Side-chain replacements in a nanobody against a cystatin domain-containing protein

The target is a cystatin domain-containing protein: MSLFVGGWSKFRAVEEEDLKVFNEAVGMLKGVDYKPLIVSTQVVAGTNFKFICNATSVTNPPHNYLAEIIVFKPLPCDEHNATITSINIIK

The starting nanobody, numbered sequentially rather than by an antibody scheme: QLQLVESGGGLVQAGGSLRLSCTASGSAILMGWFRQGPGKEREFVASIIVDDGETYYVDSVKGRFTISRDNAKNTLYLQMNSLKSEDTAVYYCAAITSDDGDLQIHWGKGTRVTVSS

Structure prediction before any mutation:
């Protein structure tokens, strides 16, 4: 099986299946509440998800910003959960 | 290059209203408003997803601010009601575009809102 890397899809609104992947990878994070808004995907050996999120820090005072979160979801046969590849603040 | 031009800022009494506008020269996938208050970092206020019109607001402005878009004019609005002194800031229009998955954020020059007590 050859490794295949596609291009990134057009950004679209987050849908329920995207939310499942997001929550699997990001749901355990503390300190910031992320709400994913739009998503782009890339076919690899699995799927990369690039989420753009509203972010609210759990601080006093709270900080509100946009963030990019990249999540990798492996192929179903690999039996690994989705994981965070990166989190970047959009400046 | 995508250009964003804000207008509608000004001086207003607490409890008053203002409507900000932002005209875009091209297409975006997400548009929004940020603000930078005196001595503060720029912070997110509200966003709208261009294709389906879904909106998000930070808690401090929910129920008082309404983000909307006129697709025909390619113009983003922020209706600000029940203004408080804490809302004093330079308000920036922002737009996110994407080229093959690479994000670009575009900023307007800002429009000043001053809320006097």
């Amino acid at each position: 099986m050859s490794l295949f890397v596609g291009g990134w899809s057009k950004f679209r609104a987050v849908e329920e299946e995207d939310l499942k992947v997001f929550n699997e990878a990001v749901g355990m994070l503390k300190g910031v509440d992320y709400k994913p808004l739009i998503v782009s995907t890339q076919v690899v050996a699995g799927t990369n998800f690039k989420f753009i999120c509203n972010a609210t820090s759990v601080t006093n005072p709270p900080h509100n910003y946009l963030a990019e979160i990249i999540v990798f979801k492996p192929l179903p046969c690999d039996e690994h959960n989705a994981t965070i590849t990166s989190i970047n603040i959009i400046k | 290059q995508l250009q964003l031009v804000e207008s509608g800022g000004g001086l207003v009494q607490a409890g008053g209203s203002l409507r900000l506008s932002c005209t875009a020269s091209g297409s975006a996938i997400l548009m929004g408003w940020f603000r930078q208050g005196p001595g503060k970092e720029r912070e997110f206020v509200a966003s709208i997803i261009v294709d389906d019109g879904e909106t998000y607001y930070v808690d401090s402005v929910k129920g008082r601010f309404t983000i909307s878009r006129d697709n025909a004019k390619n113009t983003l609005y922020l209706q600000m009601n029940s203004l408080k002194s804490e809302d004093t800031a330079v308000y920036y229009c922002a737009a996110i575009t994407s080229d093959d998955g690479d994000l670009q954020i575009h900023w307007g020059k800002g429009t000043r809102v001053t809320v006097s007590s």

All structures and effects on binding here are a prediction model's presumably reasonable guesses, not measurements.

1. What does A28S/I49T do to the starting design? Prediction: the modelled interaction gets stronger. Binder Ile49 rests against target Leu37 and Ile38, while the smaller, more polar threonine keeps only Ile38. Position 28 has no lasting contact before or after, so the contacts do not explain the gain. Both replacements are carried forward.

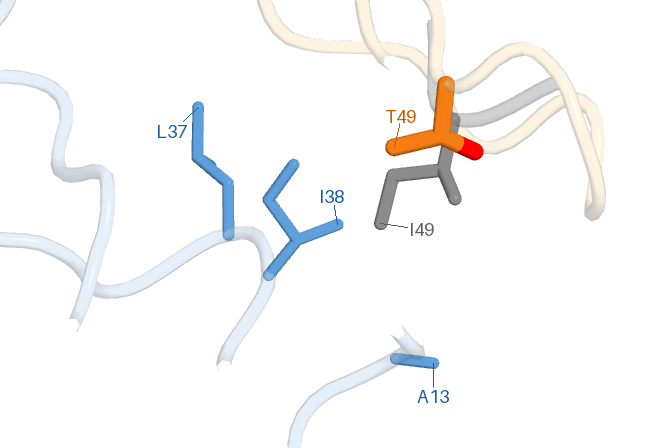
I49T near target Ala13, Leu37 and Ile38, with the old side chain gray, the new one orange and target residues blue. In every panel, a dashed line is a polar contact in that particular model; the text follows the consensus of the predictions, so the two can differ.

2. How does I96E compare with this best design so far? Prediction: it is strongly disfavored by the calculation. Binder Ile96 lies against target Ile52 and Ile90, and with glutamate the nanobody cannot be placed reliably. Burying a charge against these hydrophobic side chains is probably costly.

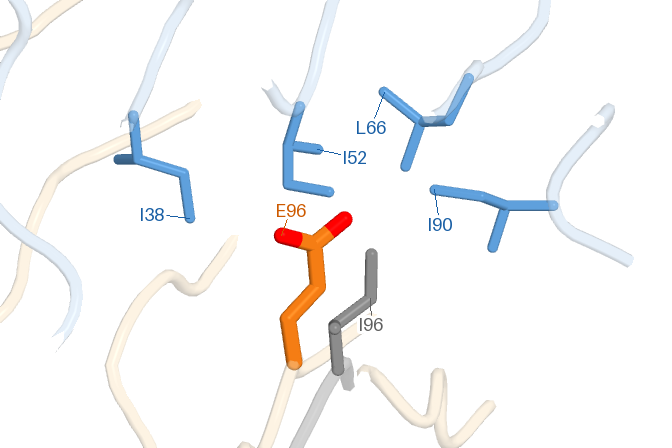
I96E with target Ile38, Ile52, Leu66 and Ile90.

3. What about a large aromatic ring, I105W? Prediction: the modelled interaction gets much weaker. Binder Ile105 touches target Ile90 and Lys91; tryptophan trades Lys91 for Leu66. Binder Leu30 gains target Leu37, but binder Ile96 loses both its partners and Leu103 loses target Glu68. The bulky ring may push its neighbors off the surface.

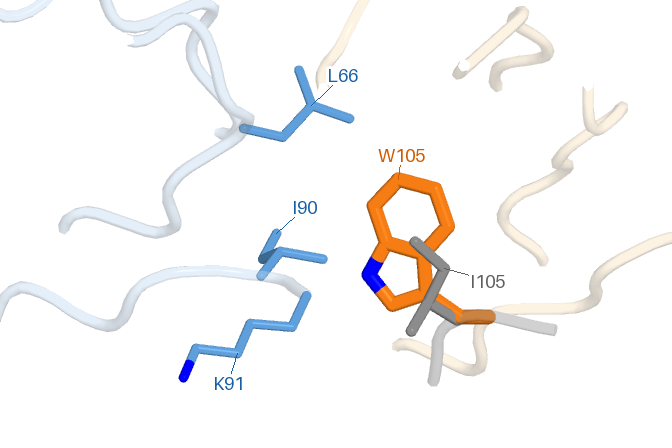
I105W beside target Leu66, Ile90 and Lys91.

4. What follows from Y56L/D100M? Prediction: the calculation disfavors it. Binder Tyr56 covers target Lys35, Leu37 and Asn54, hydrogen bonding to the last, whereas leucine reaches only Leu37. Binder position 100 has no steady partner either way, and several contacts shift elsewhere. Losing the tyrosine is a plausible cause, though this pair cannot establish it.

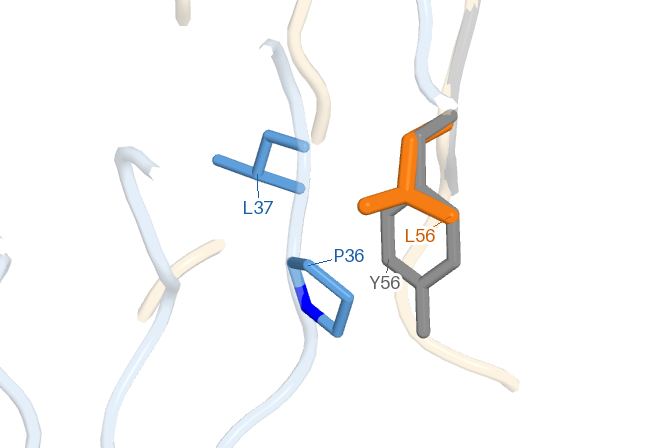
Y56L near target Pro36 and Leu37, with the old binder overlaid on the new pose.

5. Which way does I29V/D51G move things? Prediction: toward a weaker modelled interaction. Binder Val29 meets target Phe11 and Ile38, just as isoleucine does, while glycine removes Asp51's faint contact with target Lys10 and Phe11. A more flexible loop might contribute, but the contacts explain little.

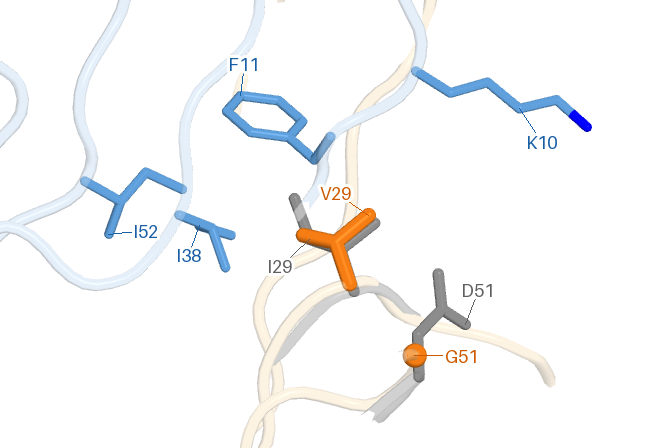
I29V/D51G with target Lys10, Phe11, Ile38 and Ile52.

6. What happens with Y56S alone? Prediction: the modelled interaction weakens. Serine only grazes target Lys35 and Leu37, and the hydrogen bond to target Asn54 disappears. A hydroxyl is apparently not enough without the ring that positions it and covers the neighboring surface.

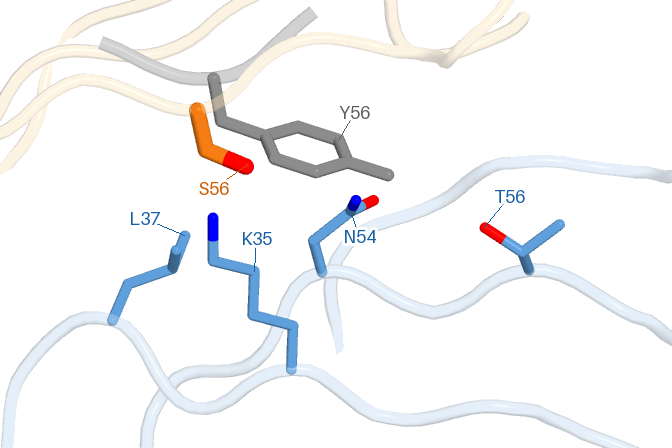
Y56S facing target Lys35, Leu37, Asn54 and Thr56.

7. How does I29L/D100Y fare? Prediction: the calculation heavily disfavors this mutant. Binder Ile29 sits on target Phe11 and Ile38 beforehand, and binder Asp100 has no stable contact. The mutant yields no dependable arrangement, so neither leucine's different branching nor the new ring can be singled out.

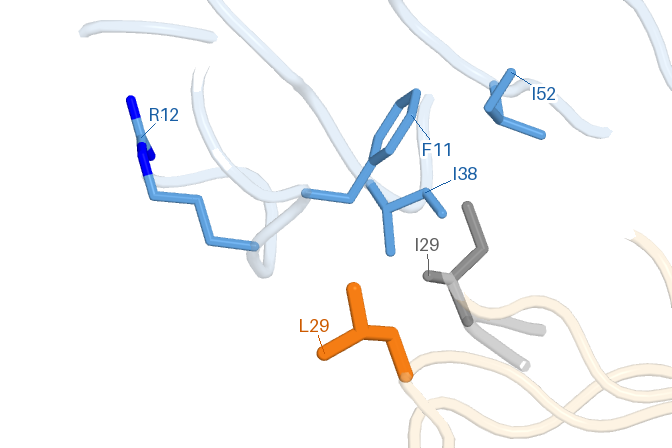
I29L among target Phe11, Arg12, Ile38 and Ile52.

8. And I29V/D100F, at the same positions? Prediction: the modelled interaction gets weaker. Valine retains target Phe11 and Ile38, phenylalanine finds no steady partner, and binder Leu30 gains target Ile38. These contacts leave the result unexplained, although exchanging an exposed charge for a hydrophobic ring may be unhelpful.

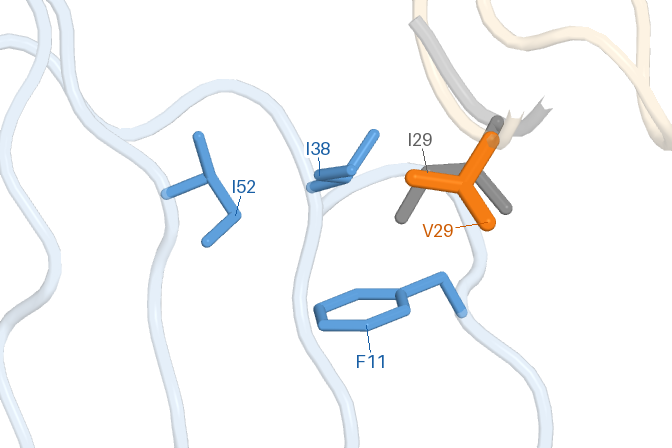
I29V with target Phe11, Ile38 and Ile52.

9. What does reversing a charge with E54R do? Prediction: the modelled interaction gets much stronger. Binder Glu54 has no lasting contact, but arginine lies against target Ala13, hydrogen bonds to the backbone of Val14 and forms a salt bridge with Glu15. Its length and positive, hydrogen-donating tip seem well matched to this acidic target loop. E54R joins the best design so far.

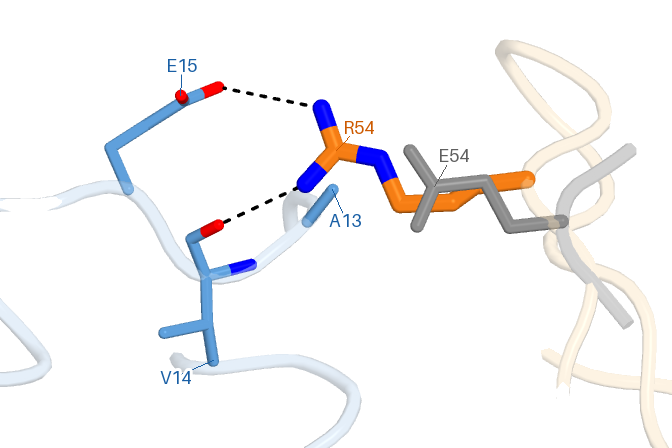
E54R beside target Ala13, Val14 and Glu15.

10. Suppose two side chains are shortened, with I29V/L103V? Prediction: the pair is favored by the calculation. Binder Val29 keeps target Phe11 but loses Ile38, and binder Val103 keeps target Phe11 and Ile52 but loses Glu68. Binder Ile96 also parts from target Ile52. Lost contacts do not themselves explain a gain; perhaps smaller side chains fit with less strain. Both replacements are kept.

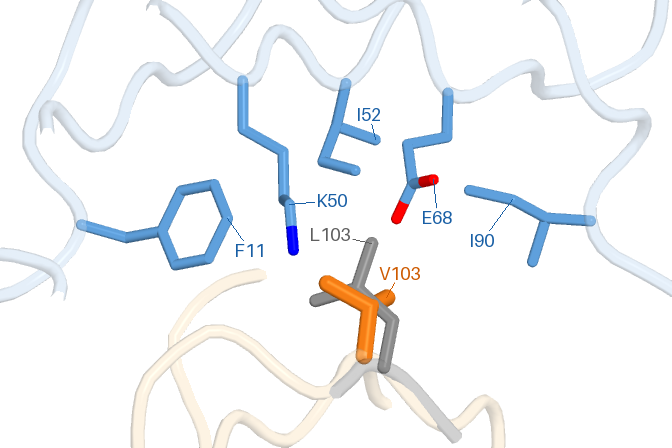
L103V with target Phe11, Lys50, Ile52, Glu68 and Ile90.

11. What is the effect of D100Y by itself? Prediction: it is disfavored by the calculation. In the best design so far, binder Asp100 now hydrogen bonds to the backbone of target Trp8, a residue that tyrosine merely brushes. Binder Val29 regains target Ile38, which apparently does not make up for the bond.

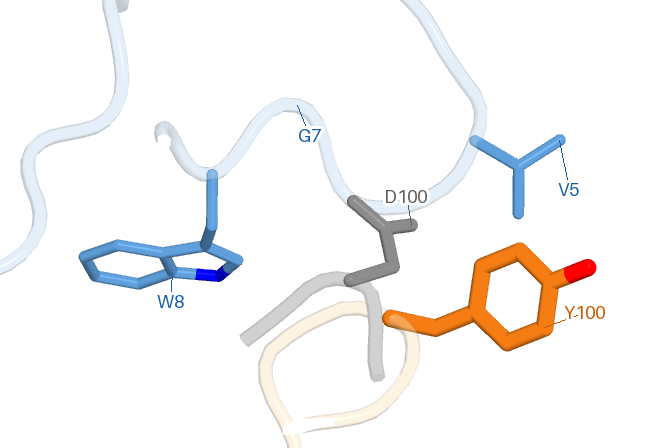
D100Y near target Val5, Gly7 and Trp8.

12. What if the arginine changes place, as in R54N/S98R? Prediction: a much weaker modelled interaction. Binder Arg98 keeps serine's contact with target Phe11 and adds hydrogen bonds to target Ser40 and the Ser9 backbone, while binder Asp52 bonds to the target Ala13 backbone. However, binder Asn54 only skims Ala13, without arginine's hydrogen bond or salt bridge, and binder Asp100 releases target Trp8. The losses seem to outweigh the new bonds.

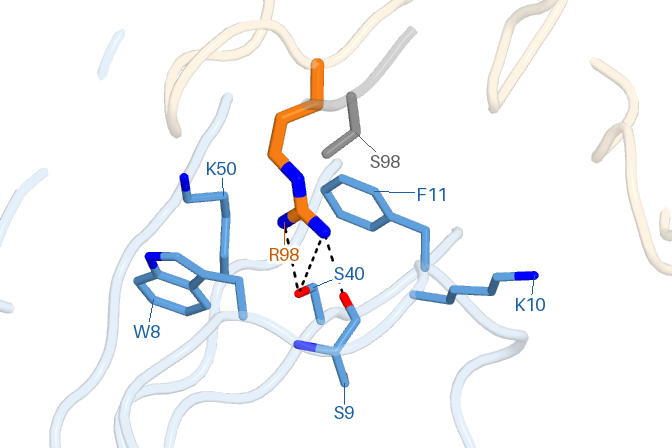
S98R with target Trp8, Ser9, Lys10, Phe11, Ser40 and Lys50.

13. Where does R54I/G101S lead? Prediction: the calculation strongly disfavors it. Isoleucine cannot reproduce arginine's polar bonds to target Val14 and Glu15, and serine loses glycine's backbone hydrogen bond to target Lys50. Among other shifts, binder Phe44 leaves target Tyr65 and the bond to target Trp8 breaks. Either replacement could be responsible.

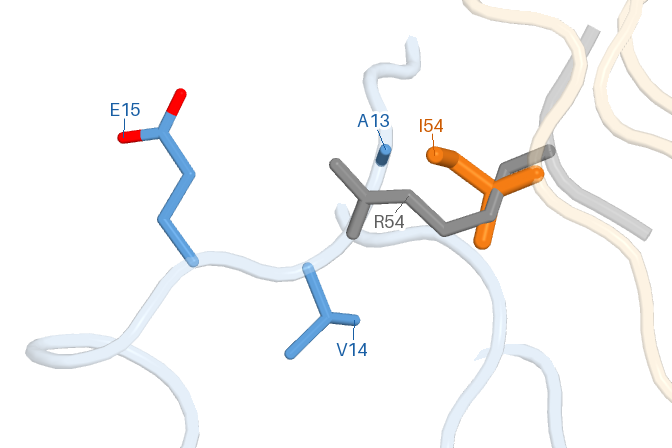
R54I beside target Ala13, Val14 and Glu15.

14. How about D52L/I105V? Prediction: the modelled interaction weakens greatly. Leucine removes a negative charge near target Glu15 but scarcely reaches Ala13, and valine holds target Ile90 while losing Lys91. Binder Asp51 gains contacts with target Arg12 and Ala13. Relieving repulsion might be expected to help, so the shorter side chain at 105 is a suspect, but the effects are not separated.

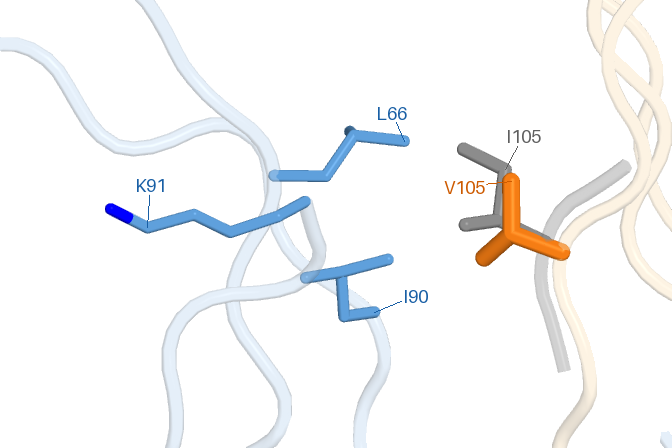
I105V near target Leu66, Ile90 and Lys91.

15. What comes of R54I/I105F? Prediction: this mutant is disfavored by the calculation. The bonds to target Val14 and Glu15 vanish again, and phenylalanine contacts target Leu66 and Ile90 instead of Ile90 and Lys91. A new salt bridge from binder Asp51 to target Lys10 may partly compensate.

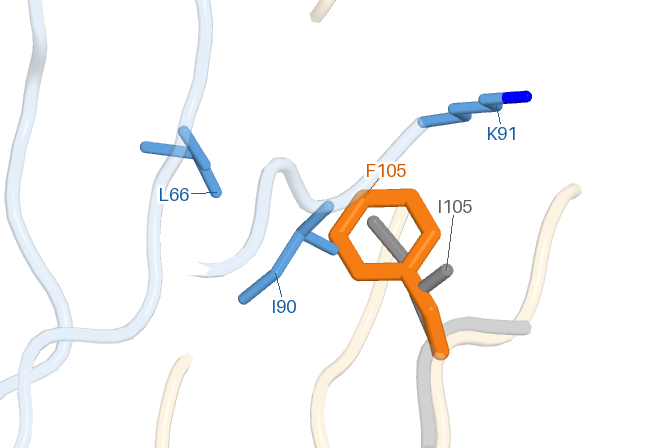
I105F with target Leu66, Ile90 and Lys91.

16. How is G101Y/I105K received? Prediction: the modelled interaction becomes far weaker. Lysine preserves contact with target Ile90 and Lys91 and adds a hydrogen bond to the Ile90 backbone. Tyrosine meets target Trp8, but glycine's bond to target Lys50 is gone, as are binder Asp100's bond to Trp8 and binder Phe44's contact with target Tyr65. A disturbed binder loop is one possible cause, and the new charge is another.

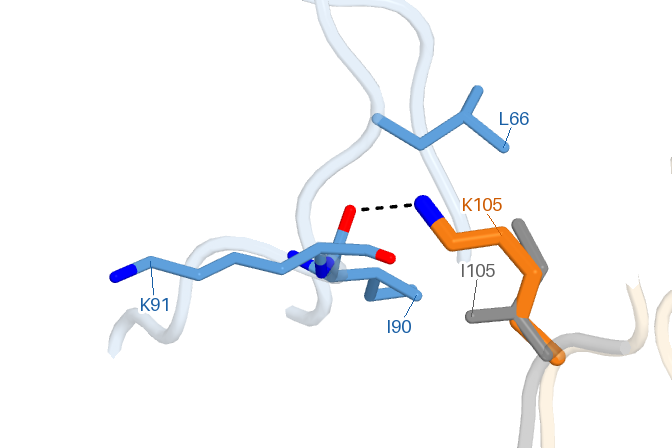
I105K beside target Leu66, Ile90 and Lys91.

17. What does restoring leucine with V103L show? Prediction: the modelled interaction gets weaker. Leucine adds target Glu68 to Phe11 and Ile52, and binder Val29 and Ile96 recover target Ile38 and Ile52, respectively. More contacts evidently need not mean a better fit. This single replacement isolates a preference for valine, possibly because leucine crowds the acidic Glu68.

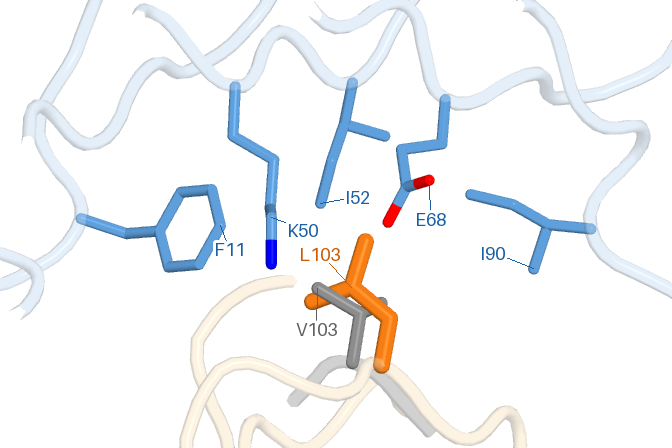
V103L among target Phe11, Lys50, Ile52, Glu68 and Ile90.

18. What results from S98A/I105D? Prediction: it is strongly disfavored by the calculation. Alanine keeps serine's contact with target Phe11, while aspartate retains target Ile90 but loses Lys91. Binder Val29 gains target Ile38, and binder Phe44 loses target Tyr65. A carboxylate against hydrophobic Ile90 is the likelier cause, though it is not tested alone.

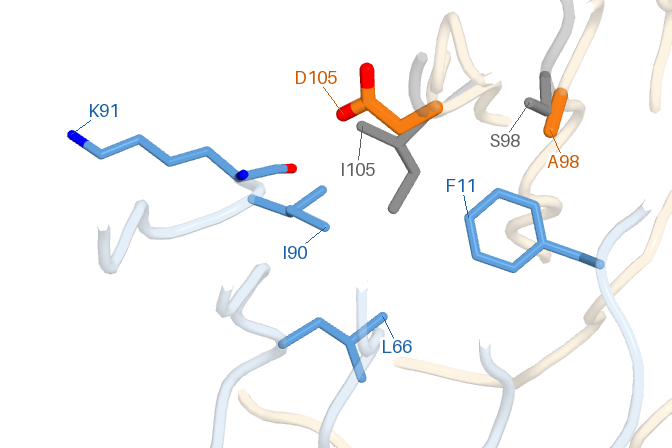
S98A/I105D with target Phe11, Leu66, Ile90 and Lys91.

The best design overall is mutant 10, which carries A28S/I29V/I49T/E54R/L103V. Its interface is confidently predicted, and its modelled interaction is much stronger than that of the starting nanobody.

Its sequence is: QLQLVESGGGLVQAGGSLRLSCTASGSSVLMGWFRQGPGKEREFVASITVDDGRTYYVDSVKGRFTISRDNAKNTLYLQMNSLKSEDTAVYYCAAITSDDGDVQIHWGKGTRVTVSS

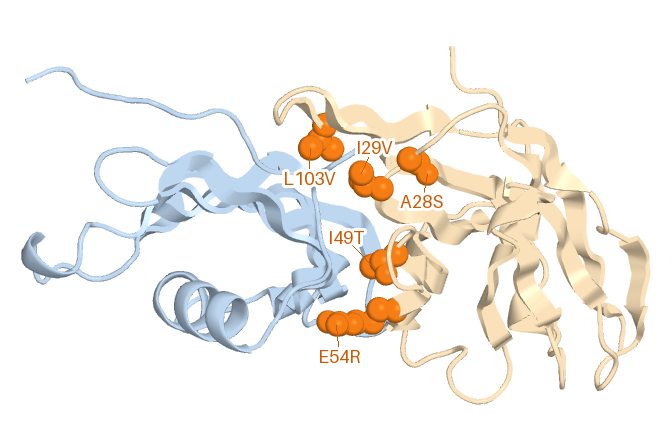
The whole final complex, with the target pale blue, the binder pale orange and side chains that differ from the start as orange spheres.

What, then, does this target want from a binder? The predictions most clearly favor arginine at binder position 54, reaching the target loop from Ala13 to Glu15. Along the target's strands they favor binder Tyr56, whose ring and hydroxyl engage target Lys35, Leu37 and Asn54. Binder Phe44, never varied, also contributes to the modelled interface, against target Asn54 and Asn64 through Leu66.

Around target Phe11, Ile52 and Ile90, the predictions favor moderately sized, branched hydrophobic side chains: binder Ile96, Val103 and Ile105. They also favor keeping binder Asp100 for its bond to the target Trp8 backbone and, less certainly, Gly101 for its bond to target Lys50.

The calculation argues against a negative charge at binder position 96, serine at 56, tyrosine at 100, leucine at 103 and tryptophan at 105. Charged residues at 105 and the removal of Arg54 are disfavored too, although only in mutants that carry a second replacement.